Mutations in a nanobody directed at a Caulobacter henricii antitoxin-domain protein

The binder covered a largely helical surface, with adjoining loops, on the Antitoxin Xre/MbcA/ParS-like toxin-binding domain-containing protein of Caulobacter henricii. This surface combined exposed aromatic side chains with acidic ones, and the binder, a 124-residue nanobody (VHH), met it with all three CDR loops.

Target sequence: MRTMSRCMNADLDQAHDAELLLASGRALSGSELASTVQQIADRSGDILGSKEHAYTWLQSHLIPAFGGKTAQQIIAQGWGQAILDYLDELRYGGRG

Starting nanobody: QVQLQESGGGLVQAGGSLRLSCAASGRTDSTYVMGWFRQAPGKEREFVAAVELISGKTYYADSVKGRFTISRDNAKNTVFLQMNSLKPEDTAVYYCAGRTGFTITTTAEDYDYWGKGTQVTVSS

Predicted complex (target, then binder):
């Protein structure tokens, strides 16, 4: 099934964000990484308290499901889509 | 939308080694677990090993622990199964599988993408 069940194009905003942020699926650094983290933070305030709290969370919160790395570290490795999917699971209940 | 292609199967004597590869292509950006199942003639497909592509966490079936090692090269969208100390009971078709969930499961129905399989035959 999709994300929101995916594959598909579960949520138009999520799909557009994923395409924009992950067009290459490549490692990010510097200003490109900072911009990507900011874009995700700007869209995550609803579940992380505010845009400012979301930004701090992405930079510093250790995520056990990703080996204790922060979302920023995961995004830097080219796995930004995993962060979008993880946040969707927080919005709609965990799936695993 | 994700295609999985196994390679590296073949015939080997008991005690020998083989290394299987599974290359993923297509829309791989939401596949977070990859692993291996196998099916011997007349038996059900059984879990062998899997890896969480982001965390690196692995899990092995008891029957292969200590003999098989799963690894990944995320830059190439490829996972490997190093099979050492092979036994005749390891003879099977080995299938690569991919899962869109974040965590490993041993249930074949939880895997979303499958390769065509590669034959491994271990002669005594």

All structures and effects on binding were computed, not measured. Residues were numbered sequentially along each chain, not by an antibody scheme. Every mutation was in the nanobody, and each design was built on the running best, initially the starting sequence.

1. Asp29Glu, Leu53Ile, Phe102Val and Tyr113Trp were introduced together. Asp29 (CDR1) had grazed target Gln81, Leu53 (CDR2) lay against target Trp79, and Phe102 (CDR3) covered target Phe66, Ala82, Asp85, Tyr86 and Glu89. Tyr113 had no lasting contact. The variant was predicted to bind far more weakly than the running best, and no reliable pose emerged. Valine may have been too short to replace the ring at 102, although no mutation was isolated.

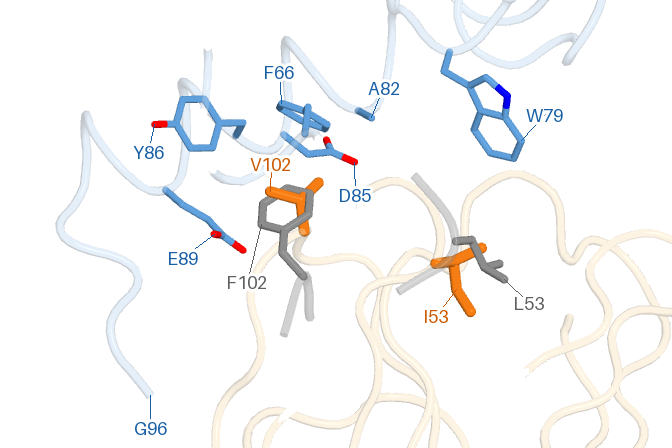
Phe102Val and Leu53Ile near target Phe66, Trp79 and Tyr86, with old side chains gray, new ones orange and target residues blue. In every panel, a dashed line is a polar contact in that particular model; only those that persist from model to model count as bonds in the text.

2. This design combined Ser30Glu, Ser55Asp, Phe102Tyr and Tyr113Arg. Ser30 had brushed target Gln81 and Asp85, and Ser55 the target's Ala65–Gly67 loop; Phe102 and Tyr113 were as above. Carrying these mutations, the binder was severely impaired in predicted binding and could not be placed with confidence. Glu30 might have been repelled by target Asp85, or the added hydroxyl at 102 poorly accommodated.

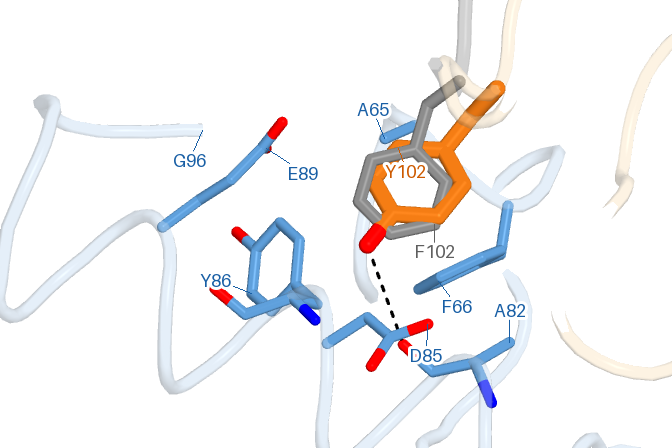
Phe102Tyr beside target Phe66, Asp85, Tyr86 and Glu89.

3. Asp29Leu, Tyr32Arg, Glu52Tyr and Thr103Leu were combined. Tyr32 (CDR1) had rested on target Trp79, Ala82 and Asp85, hydrogen bonding to Asp85 and the backbone of Gln81 and Ala82. Asp29 and Glu52 barely reached target Gln81 and Ala65, respectively, and Thr103 had no stable partner. According to the structural model, the set greatly decreased binding, leaving the pose uncertain. Loss of Tyr32, with its combined packing and hydrogen bonding, was the likeliest cause.

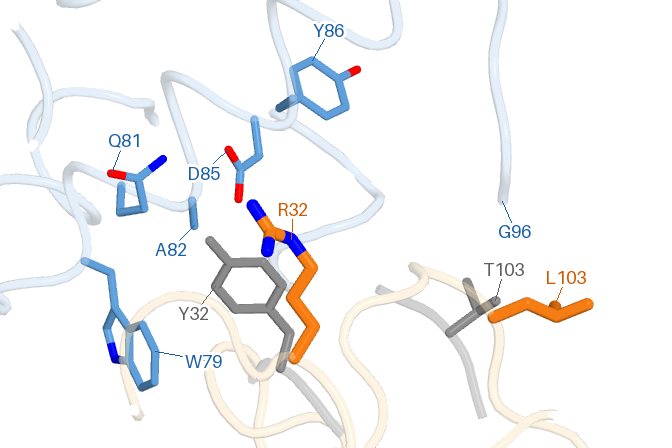
Tyr32Arg and Thr103Leu laid onto the earlier design's pose, with target Trp79, Gln81, Ala82 and Asp85.

4. Asp29Asn, Ser30Arg and Phe102Leu altered two residues at the fringe of target Gln81 and the ring covering target Phe66 and Tyr86. In this variant, the binder's predicted hold on the target was stronger, and it became the running best. The pose shifted. Asn29 touched target Ala23 and hydrogen bonded to its backbone, while Arg30 lay along target Gln81 and formed a salt bridge with Asp85. Leu102 retained only target Phe66 and Tyr86. The new polar contacts plausibly outweighed that reduced packing.

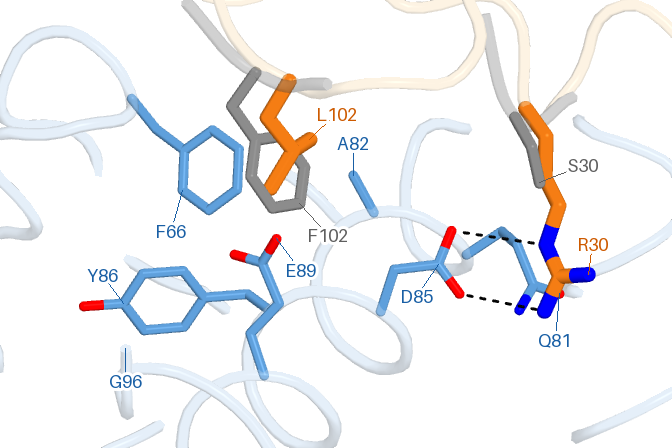
Phe102Leu and Ser30Arg with target Phe66, Gln81, Asp85 and Tyr86.

5. Arg30Gly and Tyr32Pro replaced the two CDR1 side chains bonded to target Asp85. The variant was expected to bind much more weakly than the running best, and it yielded no dependable pose. Neither glycine nor proline could supply those bonds, and both may have changed the loop's shape.

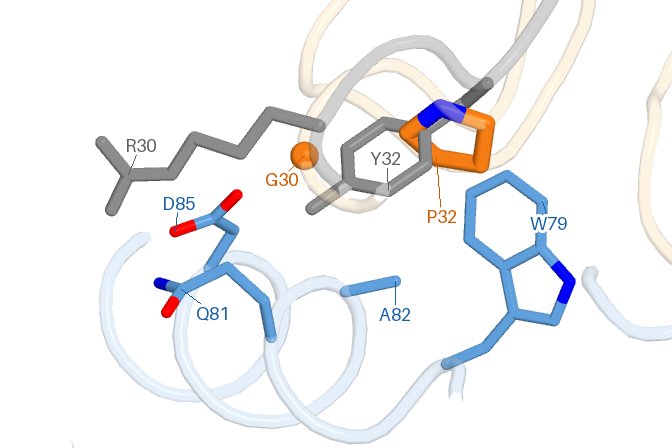
Tyr32Pro and Arg30Gly near target Trp79, Gln81, Ala82 and Asp85.

6. This design carried Thr28Val, Tyr32Phe, Ile54Thr and Leu102Arg. Thr28 had skimmed target Trp79, beside the site held by Tyr32. Ile54 (CDR2) nestled against target Phe66, Ile74 and Trp79, its backbone bonded to target Lys69, and Leu102 met target Phe66 and Tyr86. The binder was heavily impaired in predicted binding, with no credible pose. Removing the hydroxyl at 32 and making two hydrophobic contacts polar could each have contributed.

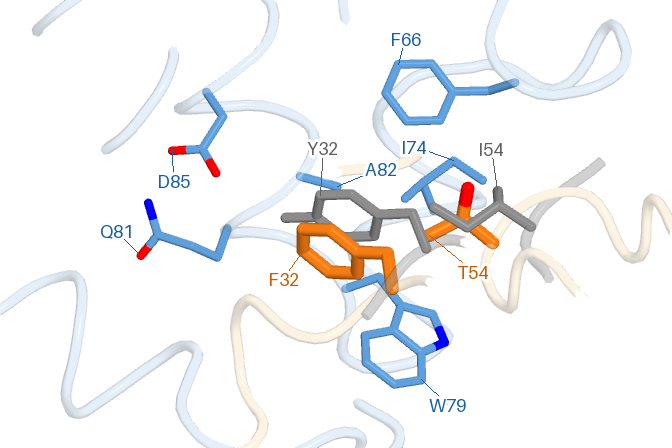
Tyr32Phe and Ile54Thr with target Phe66, Ile74, Trp79 and Asp85.

7. Arg30Phe, Tyr32Glu, Ile54Tyr and Leu102Ile changed both partners of target Asp85 and two aliphatic residues touching target Phe66. According to the model, they sharply decreased binding, and the complex was not reliably defined. Glu32 would have brought negative charge near target Asp85 just as the salt bridge was removed, and Tyr54 may have been too bulky.

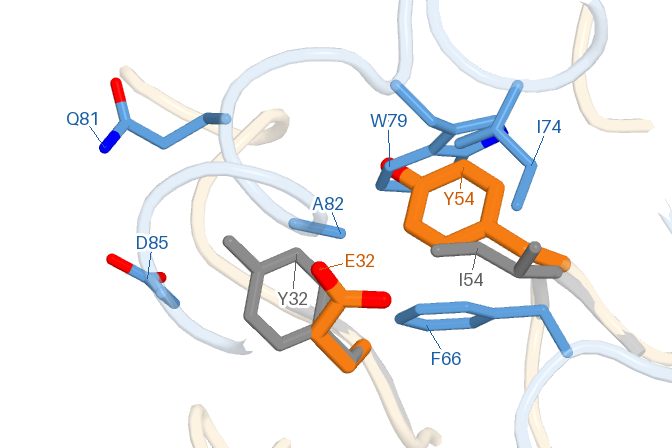
Ile54Tyr and Tyr32Glu laid onto the earlier design's pose, near target Phe66, Ile74, Trp79 and Asp85.

8. Glu52Gln, Ser55Gly and Thr107Arg were introduced. Glu52 had grazed target Ala65, Ser55 now rested on target Phe66, and Thr107 made no persistent contact. The binder's computed hold on the target was essentially unchanged, and the mutations were not kept. Gln52, whose amide can donate a hydrogen bond, bonded to the backbone of target Ala65. Gly55 only brushed target Phe66 and Gly67, Arg107 found no partner, and Tyr32 lost its bond to the target Gln81 backbone. Gains and losses may have cancelled.

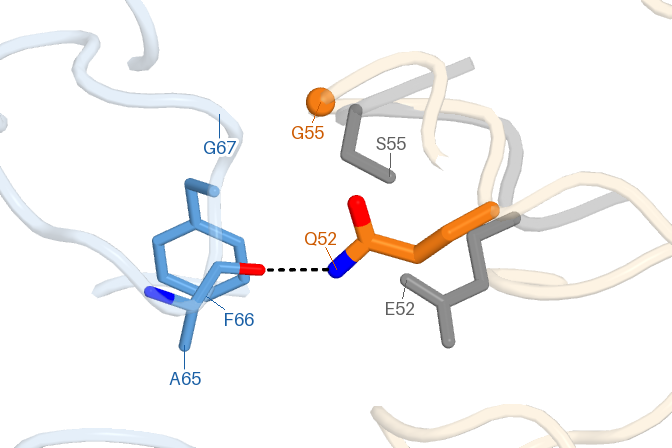
Ser55Gly and Glu52Gln beside target Ala65, Phe66 and Gly67.

9. Arg30Gln and Thr31Ile replaced the salt-bridge partner of target Asp85 and a residue in marginal contact with target Trp79. The variant was predicted to bind more weakly than the running best. Gln30 still lay against target Gln81 but formed no salt bridge, Ile31 added no packing, and Ile54 lost contact with target Ile74. This suggested that the charge at 30 mattered as well as the reach.

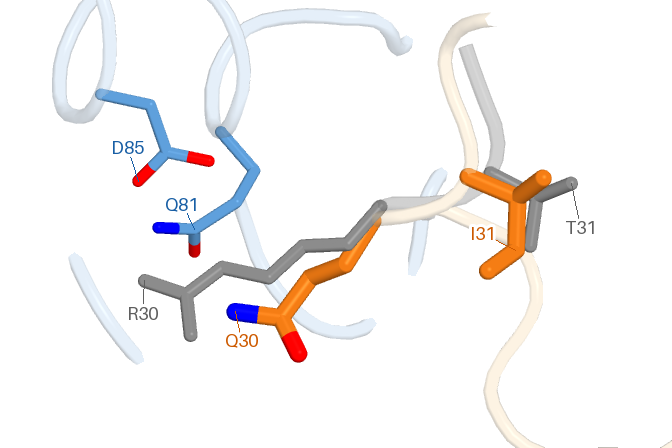
Arg30Gln and Thr31Ile near target Gln81 and Asp85.

10. Arg27Lys, Arg30Leu and Tyr32Trp all fell in CDR1. Arg27 had scarcely touched target Ala23, whereas Arg30 and Tyr32 engaged the target helix at Gln81 and Asp85. Carrying these, the binder was greatly impaired in modelled binding and had no trustworthy pose. Leucine could not pair with the acid, and tryptophan, though aromatic, probably could not reproduce the tyrosine's hydrogen bonds.

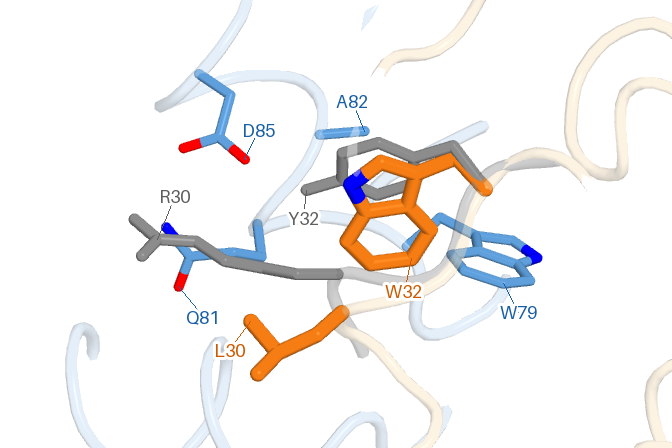
Tyr32Trp and Arg30Leu laid onto the earlier design's pose, with target Trp79, Gln81, Ala82 and Asp85.

11. This design combined Asn29Ile, Glu52Gln, Lys57Asp and Ala108Pro. Asn29 had bonded to the backbone of target Ala23, and Glu52 grazed target Ala65; Lys57 and Ala108 had no steady partners. According to the model, the set increased binding, and it became the running best. Ile29 gave up the hydrogen bond and settled against target Gln81. Gln52 only brushed target Ala65 and Phe66, while Asp57 and Pro108 stayed out of regular contact. The contacts did not clearly explain the gain.

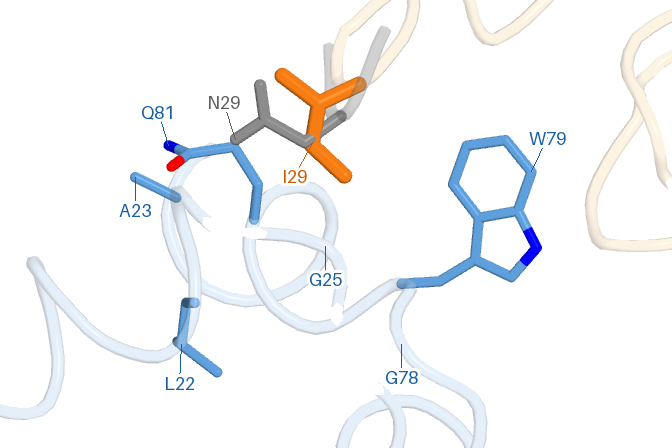
Asn29Ile among target Leu22, Ala23, Trp79 and Gln81.

12. Leu53Phe and Ile54Ser altered the CDR2 pair that covered target Trp79, with Ile54 also meeting target Phe66 and Ile74. The binder's predicted hold was far weaker, and its position could not be established. Serine was probably too small and polar for this hydrophobic patch, and a ring at 53 evidently did not compensate.

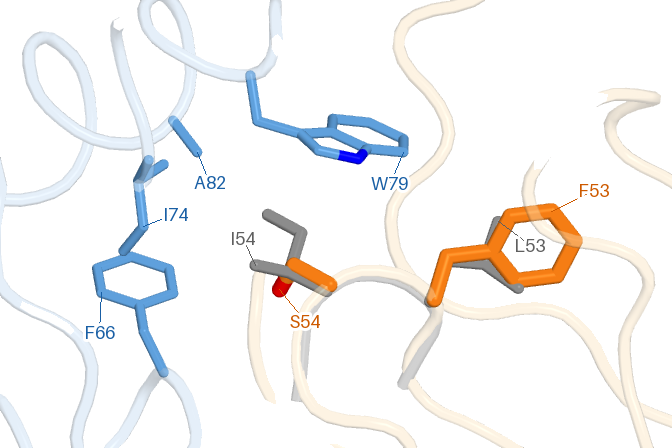
Ile54Ser and Leu53Phe laid onto the earlier design's pose, near target Phe66, Ile74 and Trp79.

13. Ser55Ile and Leu102Ile changed two residues lying against target Phe66, the latter also touching target Tyr86. The variant was expected to bind more weakly than the running best. Both isoleucines kept the same partners, so the contacts alone gave no explanation. Branching close to the backbone may have fitted less well at either position.

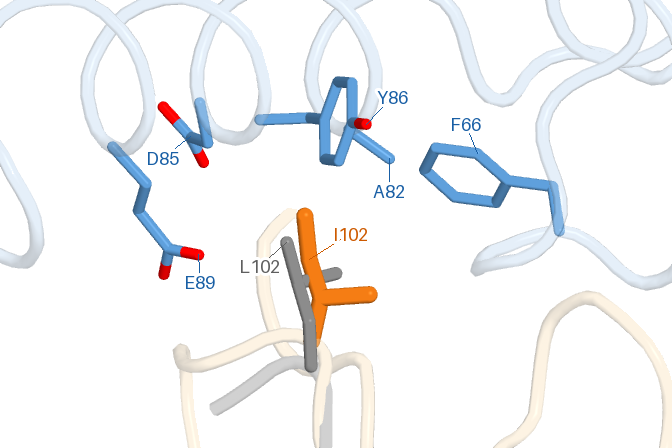
Leu102Ile beside target Phe66, Ala82 and Tyr86.

14. Ile29Val and Leu102Trp replaced the residue on target Gln81 and the one on target Phe66 and Tyr86. Carrying both, the binder was improved in predicted binding and became the running best. Val29 lay against target Ala23, Trp102 spread across target Phe66, Asp85, Tyr86 and Glu89, and Gln52 gained a hydrogen bond to the backbone of target Ala65. The broad indole ring probably filled its site more fully than leucine, although its contribution was not separated from that of Val29.

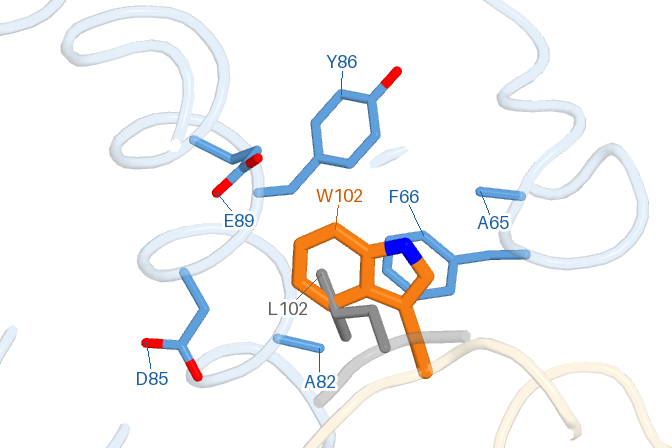
Leu102Trp with target Phe66, Asp85, Tyr86 and Glu89.

15. Leu53Gln and Ile54Leu changed the residues covering target Trp79 and, for Ile54, target Phe66 and Ile74. According to the model, they greatly decreased binding. Yet both kept their partners, Leu54 and Trp102 each added target Ala82, and Trp102 hydrogen bonded to target Glu89. Only the bond from Tyr32 to the target Gln81 backbone was lost. The contacts hardly explained so large a drop; a polar amide against target Trp79 or the altered shape at 54 may have been costly.

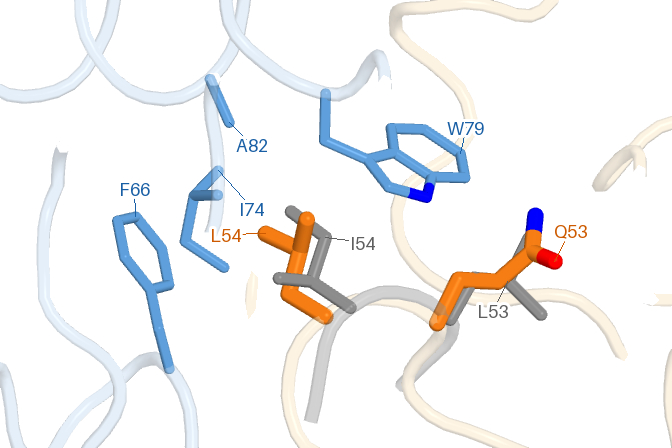
Ile54Leu and Leu53Gln near target Phe66, Ile74, Trp79 and Ala82.

16. Val29Trp, Leu53Tyr and Ile54Val replaced the residue on target Ala23 and the CDR2 pair on the target's Phe66, Ile74 and Trp79 patch. The binder's computed hold was much weaker, and no convincing pose was found. The two large rings may have crowded the interface, while valine may have underfilled the site at 54.

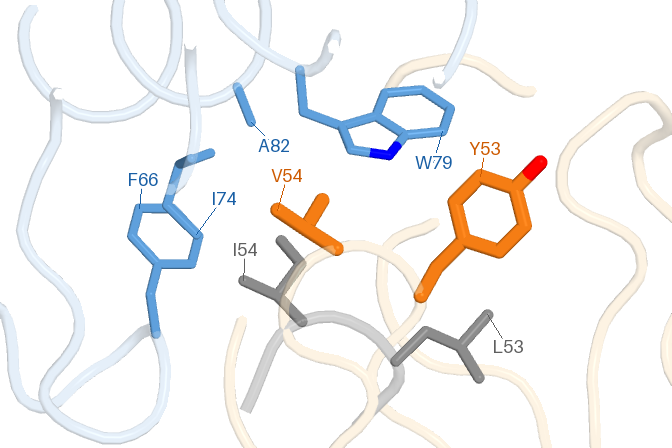
Ile54Val and Leu53Tyr with target Phe66, Ile74 and Trp79.

17. Arg30Ser, Gln52Asn and Thr106Ser were combined. Arg30 had paired with target Asp85, Gln52 bonded to the backbone of target Ala65, and Thr106 had no regular contact. The variant was predicted to bind far more weakly than the running best. Ser30 and Asn52 only grazed their former partners, and Ser106 found none. Ile54 lost target Ile74 and its bond to target Lys69, while nanobody Lys76 came against target Trp79. The shorter side chains at 30 and 52 probably could not span their former bonds.

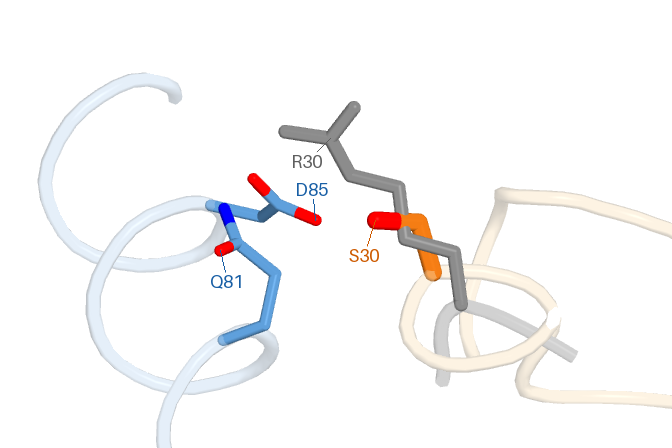
Arg30Ser beside target Gln81 and Asp85.

Design 14 was the best overall, with a confidently modelled interface and far better predicted binding than the start. It differed from the starting nanobody by Asp29Val, Ser30Arg, Glu52Gln, Lys57Asp, Phe102Trp and Ala108Pro.

Final nanobody: QVQLQESGGGLVQAGGSLRLSCAASGRTVRTYVMGWFRQAPGKEREFVAAVQLISGDTYYADSVKGRFTISRDNAKNTVFLQMNSLKPEDTAVYYCAGRTGWTITTTPEDYDYWGKGTQVTVSS

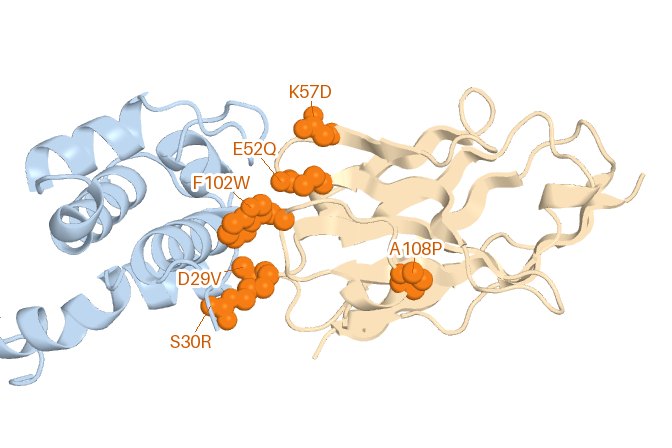
The whole final complex, with the target pale blue, the binder pale orange and side chains differing from the start as orange spheres.

The predictions favored an interface carried by nanobody positions 30, 32, 53, 54 and 102, although mutations always came in groups and individual roles remained inferences. Target Asp85 was best met by arginine at 30 and tyrosine at 32, the latter also bonding to the backbone of target Gln81 and Ala82. The target's Phe66, Ile74 and Trp79 patch suited the aliphatic pair Leu53 and Ile54. Every design altering 32, 53 or 54 was predicted to bind far more weakly, even with conservative replacements. At 102, the site around target Phe66 and Tyr86 favored a large hydrophobic side chain, with tryptophan in the best design and leucine or phenylalanine also accepted.

At the rim, the predictions supported a modest side chain such as valine at 29, glutamine at 52 to reach the target Ala65 backbone, and serine at 55. They argued against removing the charge at 30, placing acids near target Asp85, putting polar or aromatic residues at 53 and 54, and using valine, isoleucine, tyrosine or arginine at 102.